Tuning a nanobody against Noggin

The target was Noggin from Chelicerata, possibly a single domain of the protein: MRPVPSHDLPVLDLIEPKDKRYDPKPEDLSPKPLRERLDRDFDKQFMSETRPLESILHPNGTVEFSFKRTKRGKLVPSSKMPKEIRHLRLHALKLPDGSRFRMKVGKKMRRKFKQMLWAYTYCPVAYRWKDLGLRFWPRWIKEGSCLTLGSCSFPSGMSCKPHRFVRKTVLRWHCQDWTKKKHCKWIPVNIPIITECSCSC

The starting binder was a nanobody, numbered here sequentially rather than by an antibody scheme: EVQLLESGGGLVQPGGSLRLSCAASGRTSGILSMAWFRQAPGKERELVSEIWSDGDIKYADSVKGRFTISRDNSKNTLYLQMNSLKPEDTAVYYCNALIVRGSILVEYWGQGTLVTVSS

Predicted starting complex, target first:
């Protein structure tokens, strides 16, 4: 048996028709069938049917390390130290002149040095809830971007750029002119969401 | 301004092999990941495999052990080696790239290449 070519192929960059006749109608927006269609892909950490309260942005553009409190009240960082810094070996270095140098520092000082490197290169992700519009379900998605506060390096020349992302599935209302008939349906699409930024060129 | 061009699709018998290629051209600096997606007739598009710029790789469960993704960074070319092909692997295969532009990611898609597995 030979597969037949499909004209139902999803196209991510389709220009949405402005004509409201192509919008989903109220019966197309019933939450229960749409929730069942996404099933395990529905992730309330990254998507919402209604405008989340957190969508209100704070106007402060100052970037600091994000901290959280443990149950005992101690401040700890909200994010992990980059593995490039965690795995940095500081005991033995070959210098540019060909000589070898053994860094004679204790374990506590090495940890402090790694903490300093982390702080100097810190690149947080700024999250906001974005309204995808009527032709997406769930309508709201958590959008990440790298905060840009100037250089994250010394000398300057590096900036915070996306380093990690996750893919989340939402439904897109897509209309196709199959055989001169309009056919509209919800299709799954993947949206990449930035989850980590790092200092790079 | 980035173009992805897939090649290597075709007809193959069950148990056979194919190697897909995807050449990236244009402003290709800043590629964070490249991936293969597929869409079978009457089914929805699904992620097949993804390779990150640091070498991390993800496979869909249905292809683990049979498919191998790789990338030639010097040529900006993505490969998918497909072994032990099954009729269920019949689909249009699409190349995908996520590229860093400033503080955001931009996503690009190829036009697809058809793979048919039948006797």
């Amino acid at each position: 048996m030979r597969p037949v070519p499909s004209h139902d192929l999803p196209v991510l960059d389709l220009i949405e028709p402005k004509d409201k006749r192509y919008d989903p109608k109220p019966e197309d927006l019933s939450p229960k069938p749409l929730r069942e269609r996404l099933d395990r892909d529905f992730d309330k950490q990254f998507m919402s049917e209604t405008r989340p309260l957190e969508s209100i942005l704070h106007p402060n553009g100052t970037v600091e390390f994000s901290f959280k409190r443990t149950k005992r009240g101690k401040l700890v960082p909200s994010s992990k130290m980059p593995k490039e810094i965690r795995h940095l070996r500081l005991h033995a270095l070959k210098l540019p002149d060909g000589s070898r140098f053994r860094m004679k520092v204790g374990k506590k000082m090495r940890r402090k040095f790694k903490q300093m490197l982390w702080a100097y290169t810190y690149c947080p992700v700024a999250y906001r809830w974005k309204d995808l519009g009527l032709r997406f379900w769930p309508r709201w998605i958590k959008e990440g971007s790298c905060l840009t506060l100037g250089s994250c390096s010394f000398p300057s020349g590096m900036s915070c750029k996306p380093h990690r992302f996750v893919r989340k599935t939402v439904l897109r209302w897509h209309c196709q002119d199959w055989t001169k008939k309009k056919h509209c349906k919800w299709i799954p699409v993947n949206i990449p969401i930035i989850t980590e930024c790092s200092c790079s060129c | 301004e980035v173009q992805l061009l897939e090649s290597g699709g075709g007809l193959v018998q069950p148990g056979g092999s194919l190697r897909l290629s995807c050449a990236a051209s244009g402003r290709t600096s800043g590629i964070l990941s490249m991936a293969w997606f597929r869409q079978a007739p009457g089914k929805e598009r699904e992620l097949v495999s993804e390779i990150w710029s640091d070498g991390d790789i993800k496979y869909a469960d249905s292809v683990k052990g049979r498919f191998t993704i790789s990338r030639d960074n010097s040529k900006n070319t993505l490969y998918l080696q497909m072994n032990s092909l099954k009729p269920e692997d019949t689909a249009v295969y699409y190349c995908n790239a996520l590229i860093v532009r400033g503080s955001i990611l931009v996503e690009y898609w190829g036009q697809g290449t058809l793979v048919t597995v039948s006797s």

Every structure and every effect on binding described below was predicted by computation, not measured.

The first mutant was L32I/S103G. In the parent, L32 of CDR1 rested against the target's H163 and F165, while S103 of CDR3 touched the target's C146 and shared a backbone hydrogen bond with it. Predicted affinity was far lower, and the complex could not be modelled with confidence. Isoleucine branches closer to the backbone and glycine loosens a loop, so either could have disturbed the fit.

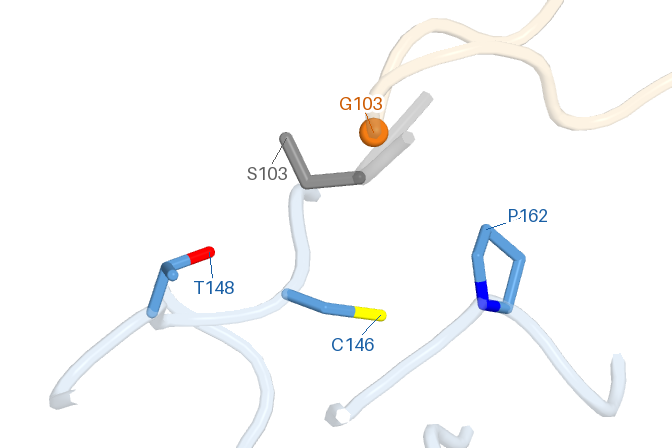
S103G overlaid on the parent's pose near target C146, T148 and P162, with the old side chain in gray, the new in orange and target residues in blue. The close-ups each come from a single predicted structure, whose polar contacts are dashed; only those that persist from model to model count as bonds in the text.

D54N/V100H changed a CDR2 aspartate that formed a salt bridge with Noggin's R164 and a CDR3 valine that lay against Noggin's K161 and P162. This mutant had much lower predicted affinity than the parent. No reliable pose emerged, but asparagine gives up the charge that paired with the arginine, and histidine is larger and more polar than valine.

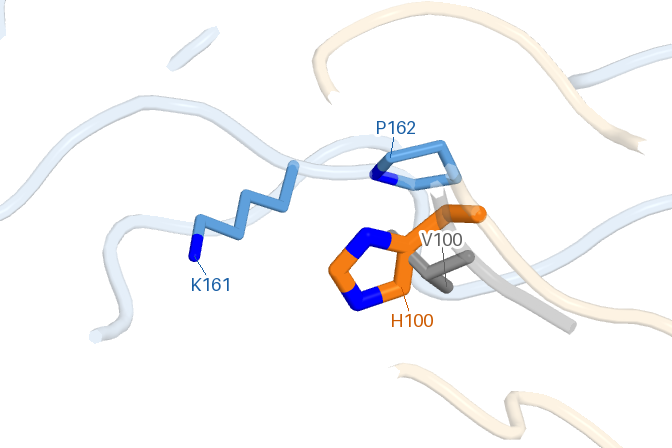
V100H beside the target's K161 and P162.

L32V/E107A shortened the leucine next to target H163 and F165 and removed a CDR3 glutamate that paired with target R167. Predicted affinity fell steeply, leaving the binder's placement uncertain. Lost hydrophobic reach and a lost salt bridge were both plausible causes.

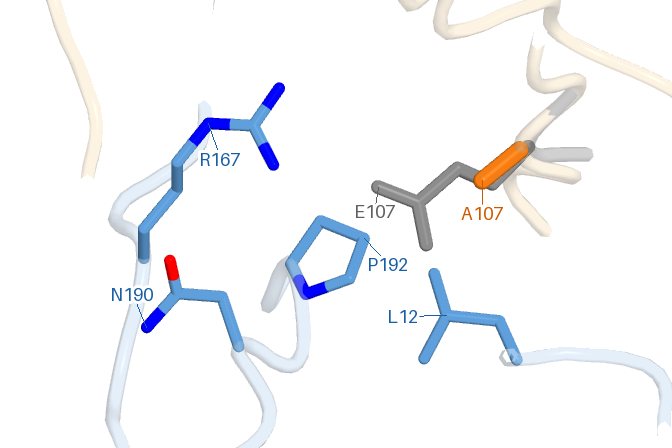
E107A overlaid on the parent's pose, with target L12, R167, N190 and P192.

S29L/D54N combined a substitution at a CDR1 serine that made no consistent contact with the loss of the charge facing target R164. The result was far lower predicted affinity and no trustworthy model of the complex. D54N came under suspicion for appearing in two such mutants, although it had a companion each time.

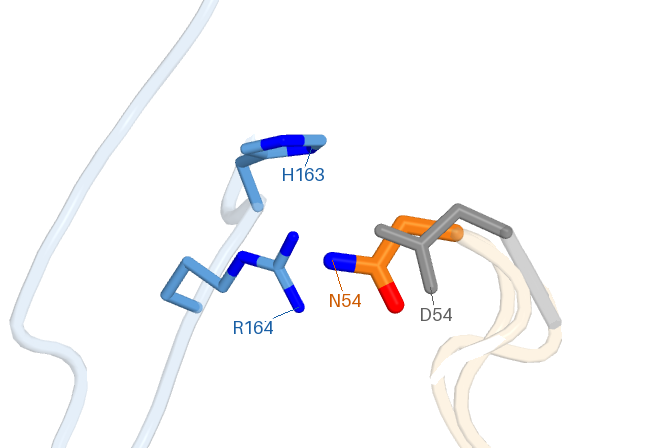
D54N overlaid on the parent's pose, near target H163 and R164.

In A35G/N96L, both positions faced Noggin's R167: A35 of CDR1 grazed it, and N96 of CDR3 hydrogen-bonded to it. Predicted affinity was again much lower, so the starting design remained the parent. The new contacts could not be established. Leucine's side chain cannot accept a hydrogen bond from arginine, and glycine may have destabilized the nanobody's own strand.

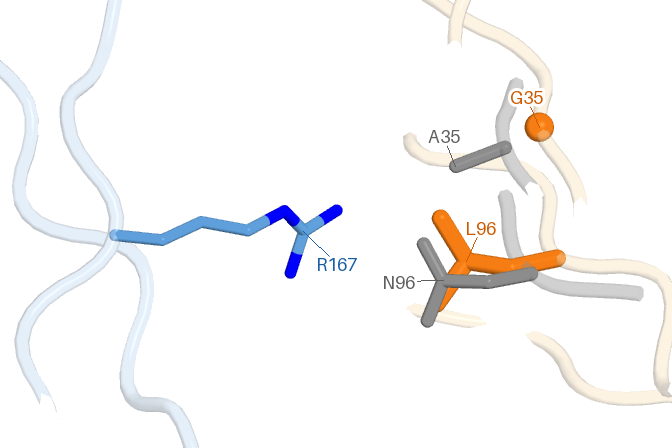
N96L and A35G around the target's R167.

L98Y replaced a CDR3 leucine that sat against target F165 and P192. Predicted affinity was higher, and this mutant became the parent. The tyrosine kept both contacts while the binder shifted, so that its S33 and E50 no longer packed against target F165, nor its R45 against target P10. An aromatic ring probably suited the phenylalanine and proline rings well enough to outweigh those losses.

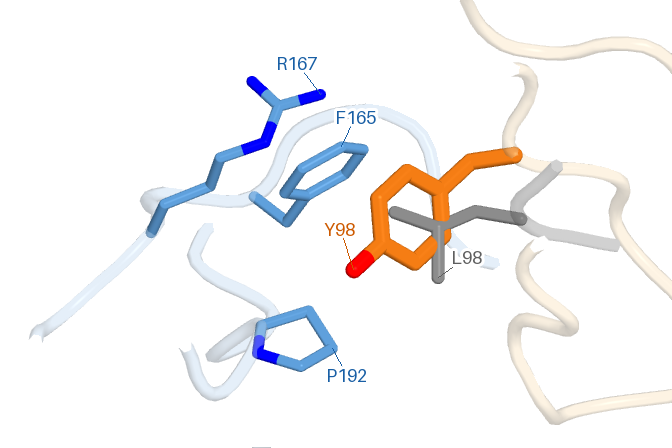
L98Y with the target's F165, R167 and P192.

S33A/D54N altered a CDR1 serine that now only brushed target F165 and R167, along with the aspartate paired with target R164. The pair lowered predicted affinity. A33 settled against target F165 and the binder's Y98 reached target R167, but N54 scarcely met R164. The missing salt bridge was the likeliest explanation, in line with the earlier D54N mutants.

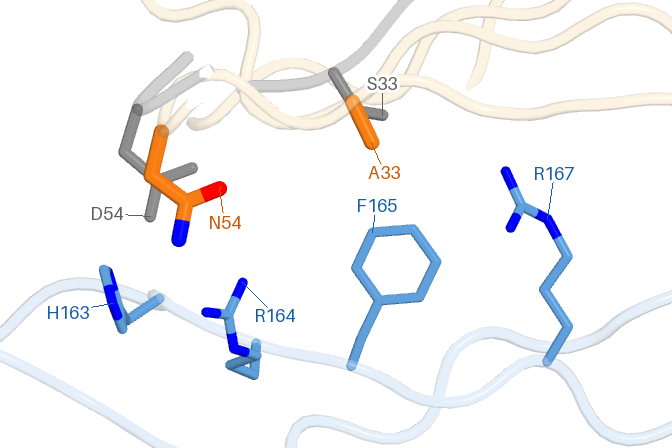
D54N and S33A with target H163, R164, F165 and R167.

W52R/I104L exchanged a CDR2 tryptophan lying on Noggin's R164 and F165, plus a CDR3 isoleucine with no lasting contact. Predicted affinity was essentially unchanged, and the parent was kept. In a shifted pose, R52 touched F165 and hydrogen-bonded to its backbone, while L104 skimmed target P162. The binder's S33 and Y98 gained contacts with target F165 and R167, respectively. These gains may have been offset, because R52 put a positive charge near R167 and the binder's D56 lost its salt bridge to R164.

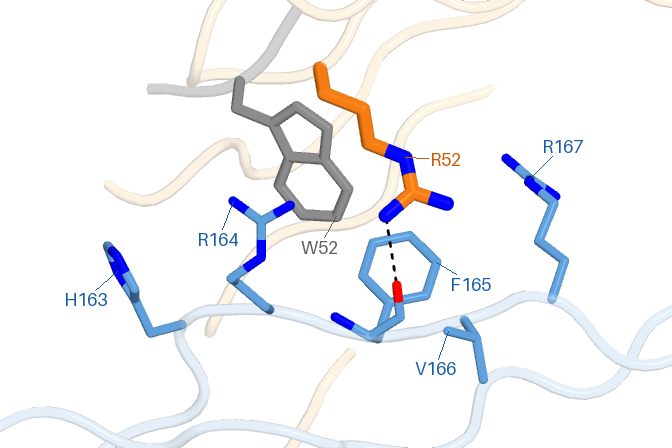
W52R alongside target residues H163 through R167.

W52Q/L105F changed the same tryptophan and a CDR3 leucine nestled among target P162, F165 and I194. Predicted affinity dropped sharply. The pose moved, with Q52 touching target R164 and hydrogen-bonding to the backbone of F165, and F105 meeting target P162, P192 and I194. Neither new residue packed against F165. That loss may have mattered more than the contacts that the binder's S33 and Y98 again picked up.

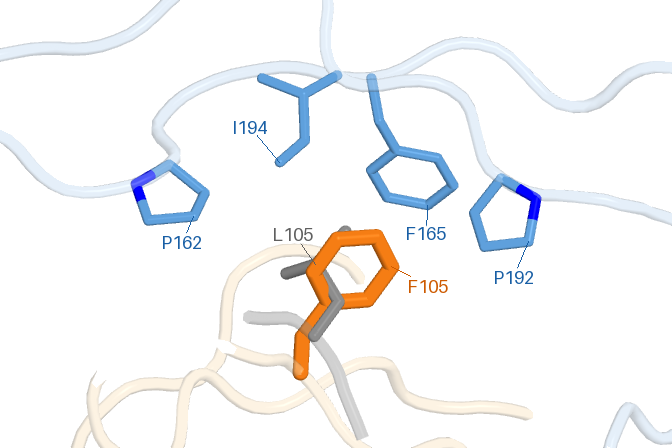
L105F among the target's P162, F165, P192 and I194.

W52R/K58Y paired the replacement of the tryptophan on target R164 and F165 with a change to a CDR2 lysine that had no regular partner on Noggin. There was no appreciable change in predicted affinity, and neither substitution was carried forward. Y58 made no stable contact either. As the binder shifted, R52 again bonded to the F165 backbone close to target R167, and the same S33 and Y98 contacts appeared. Arginine looked like a roughly even trade for tryptophan.

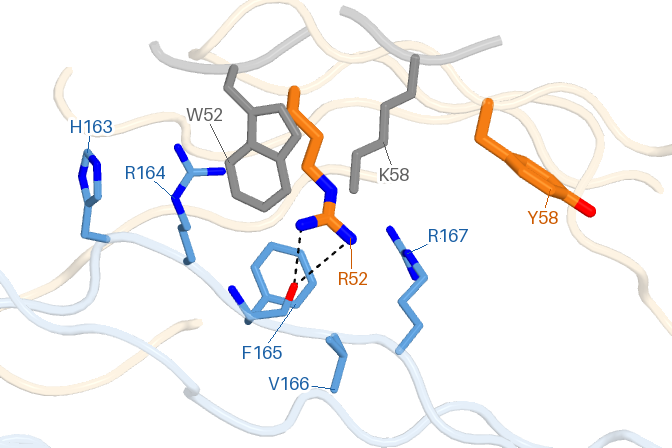
W52R and K58Y with target residues H163 through R167.

W52R/N96Q made that tryptophan swap while lengthening the CDR3 asparagine that hydrogen-bonded to target R167. Predicted affinity rose, giving a new parent that carried W52R/N96Q/L98Y. Q96 preserved the hydrogen bond, and in the adjusted pose the binder's E50 and Y98 both packed against R167. R52 bonded to the backbone of target F165 and S33 touched that residue, though D56 lost its bridge to target R164. Since W52R had been neutral with other partners, the longer amide plausibly helped, but it was never tested without the arginine.

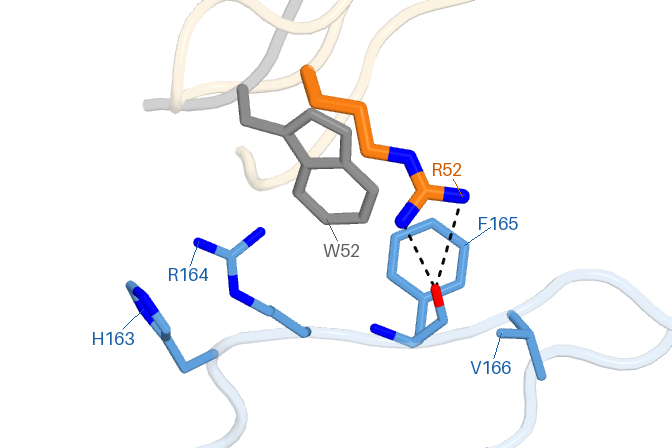
W52R next to target H163, R164, F165 and V166.

V100I added one carbon to the CDR3 valine on Noggin's K161 and P162. Predicted affinity stayed about level, so valine was retained. Isoleucine touched the same residues, while the binder's S103 gained packing with target C146 and its E50 lost packing with target R167. The site seemed to tolerate the extra bulk without rewarding it.

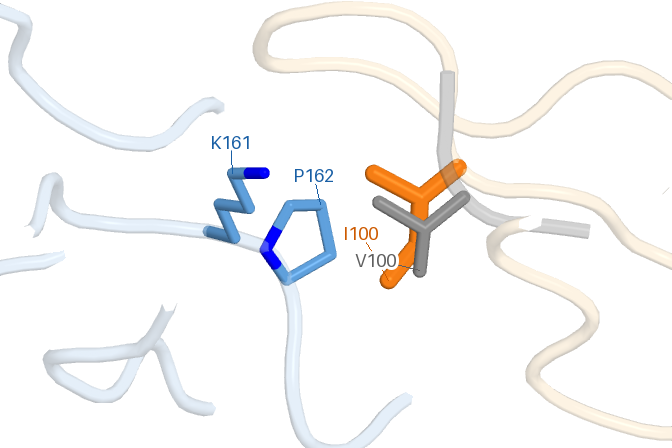
V100I beside the target's K161 and P162.

Q96N/Y98L restored two original CDR3 residues, replacing the glutamine bonded to target R167 and the tyrosine spanning target F165, R167 and P192. Predicted affinity was lower than the parent's. N96 still made the hydrogen bond, but L98 did not reach R167. The pose shifted, and renewed contacts of binder E50 with F165 and binder S103 with target C146 evidently did not compensate. This mutant was simply the starting design plus W52R, which supported the value of Q96 and Y98 together.

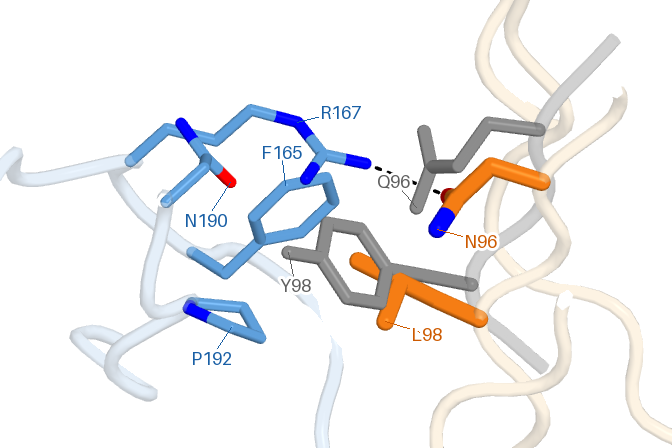
Y98L and Q96N with target F165, R167, N190 and P192.

E50Q/Y98I neutralized a CDR2 glutamate that lay against target R167 in a salt bridge, and removed the ring covering target F165, R167 and P192. A large fall in predicted affinity followed. Q50 managed a hydrogen bond to R167, I98 touched only F165, and the binder's R52 stopped packing against F165. Weaker charge pairing and reduced coverage may both have contributed.

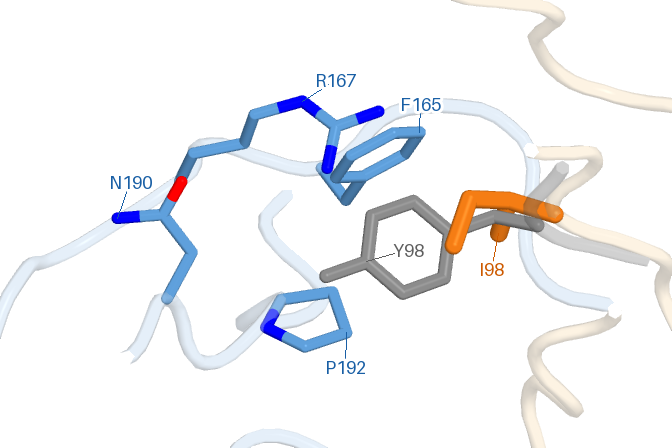
Y98I with the target's F165, R167, N190 and P192.

L32M/S33W changed neighbors in CDR1, where the leucine contacted target P162, H163 and F165 and the serine contacted F165. Predicted affinity came out far lower, with no dependable pose to inspect. Tryptophan may have been too large for the serine's space, although an effect of the flexible methionine could not be excluded.

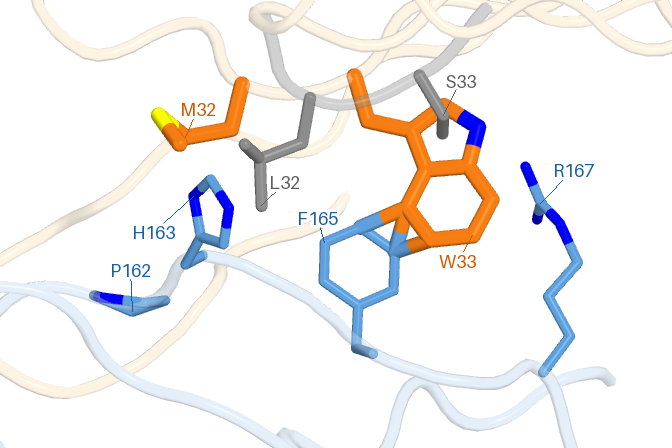
L32M and S33W near target P162, H163, F165 and R167.

The best design overall was W52R/N96Q/L98Y, with a confidently modelled interface and far higher predicted affinity than the starting nanobody: EVQLLESGGGLVQPGGSLRLSCAASGRTSGILSMAWFRQAPGKERELVSEIRSDGDIKYADSVKGRFTISRDNSKNTLYLQMNSLKPEDTAVYYCQAYIVRGSILVEYWGQGTLVTVSS

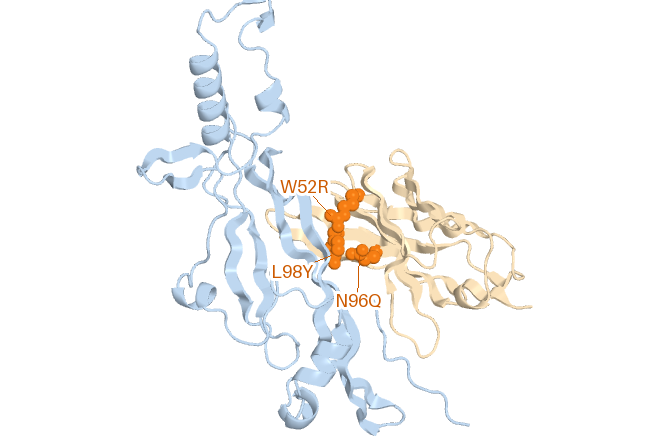
The whole final complex, with Noggin in pale blue, the binder in pale orange and the side chains that differ from the start as orange spheres.

The predictions favored a binder built around Noggin's F165 and R167. At binder position 98, tyrosine did better than leucine, and in the best design it covered both of those residues and target P192. Around R167, the preferred arrangement was an acid at binder position 50 and an amide at 96, with glutamine preferred in the company of R52. Position 52 accepted tryptophan or arginine, and an aspartate at 54 supplied the charge opposite target R164.

Medium-sized aliphatic side chains suited the surface around target P162: leucine at binder positions 32 and 105, and valine or isoleucine at 100. The framework's F37, E44, R45 and W109 also contacted Noggin but were never varied. The predictions disfavored mutants that neutralized binder E50, D54 or E107, put leucine at 96, replaced L32, introduced glycine at 35 or 103, or placed rings at 33, 100 or 105. Each of those warnings came from paired substitutions, so they mark combinations to avoid more firmly than individual residues.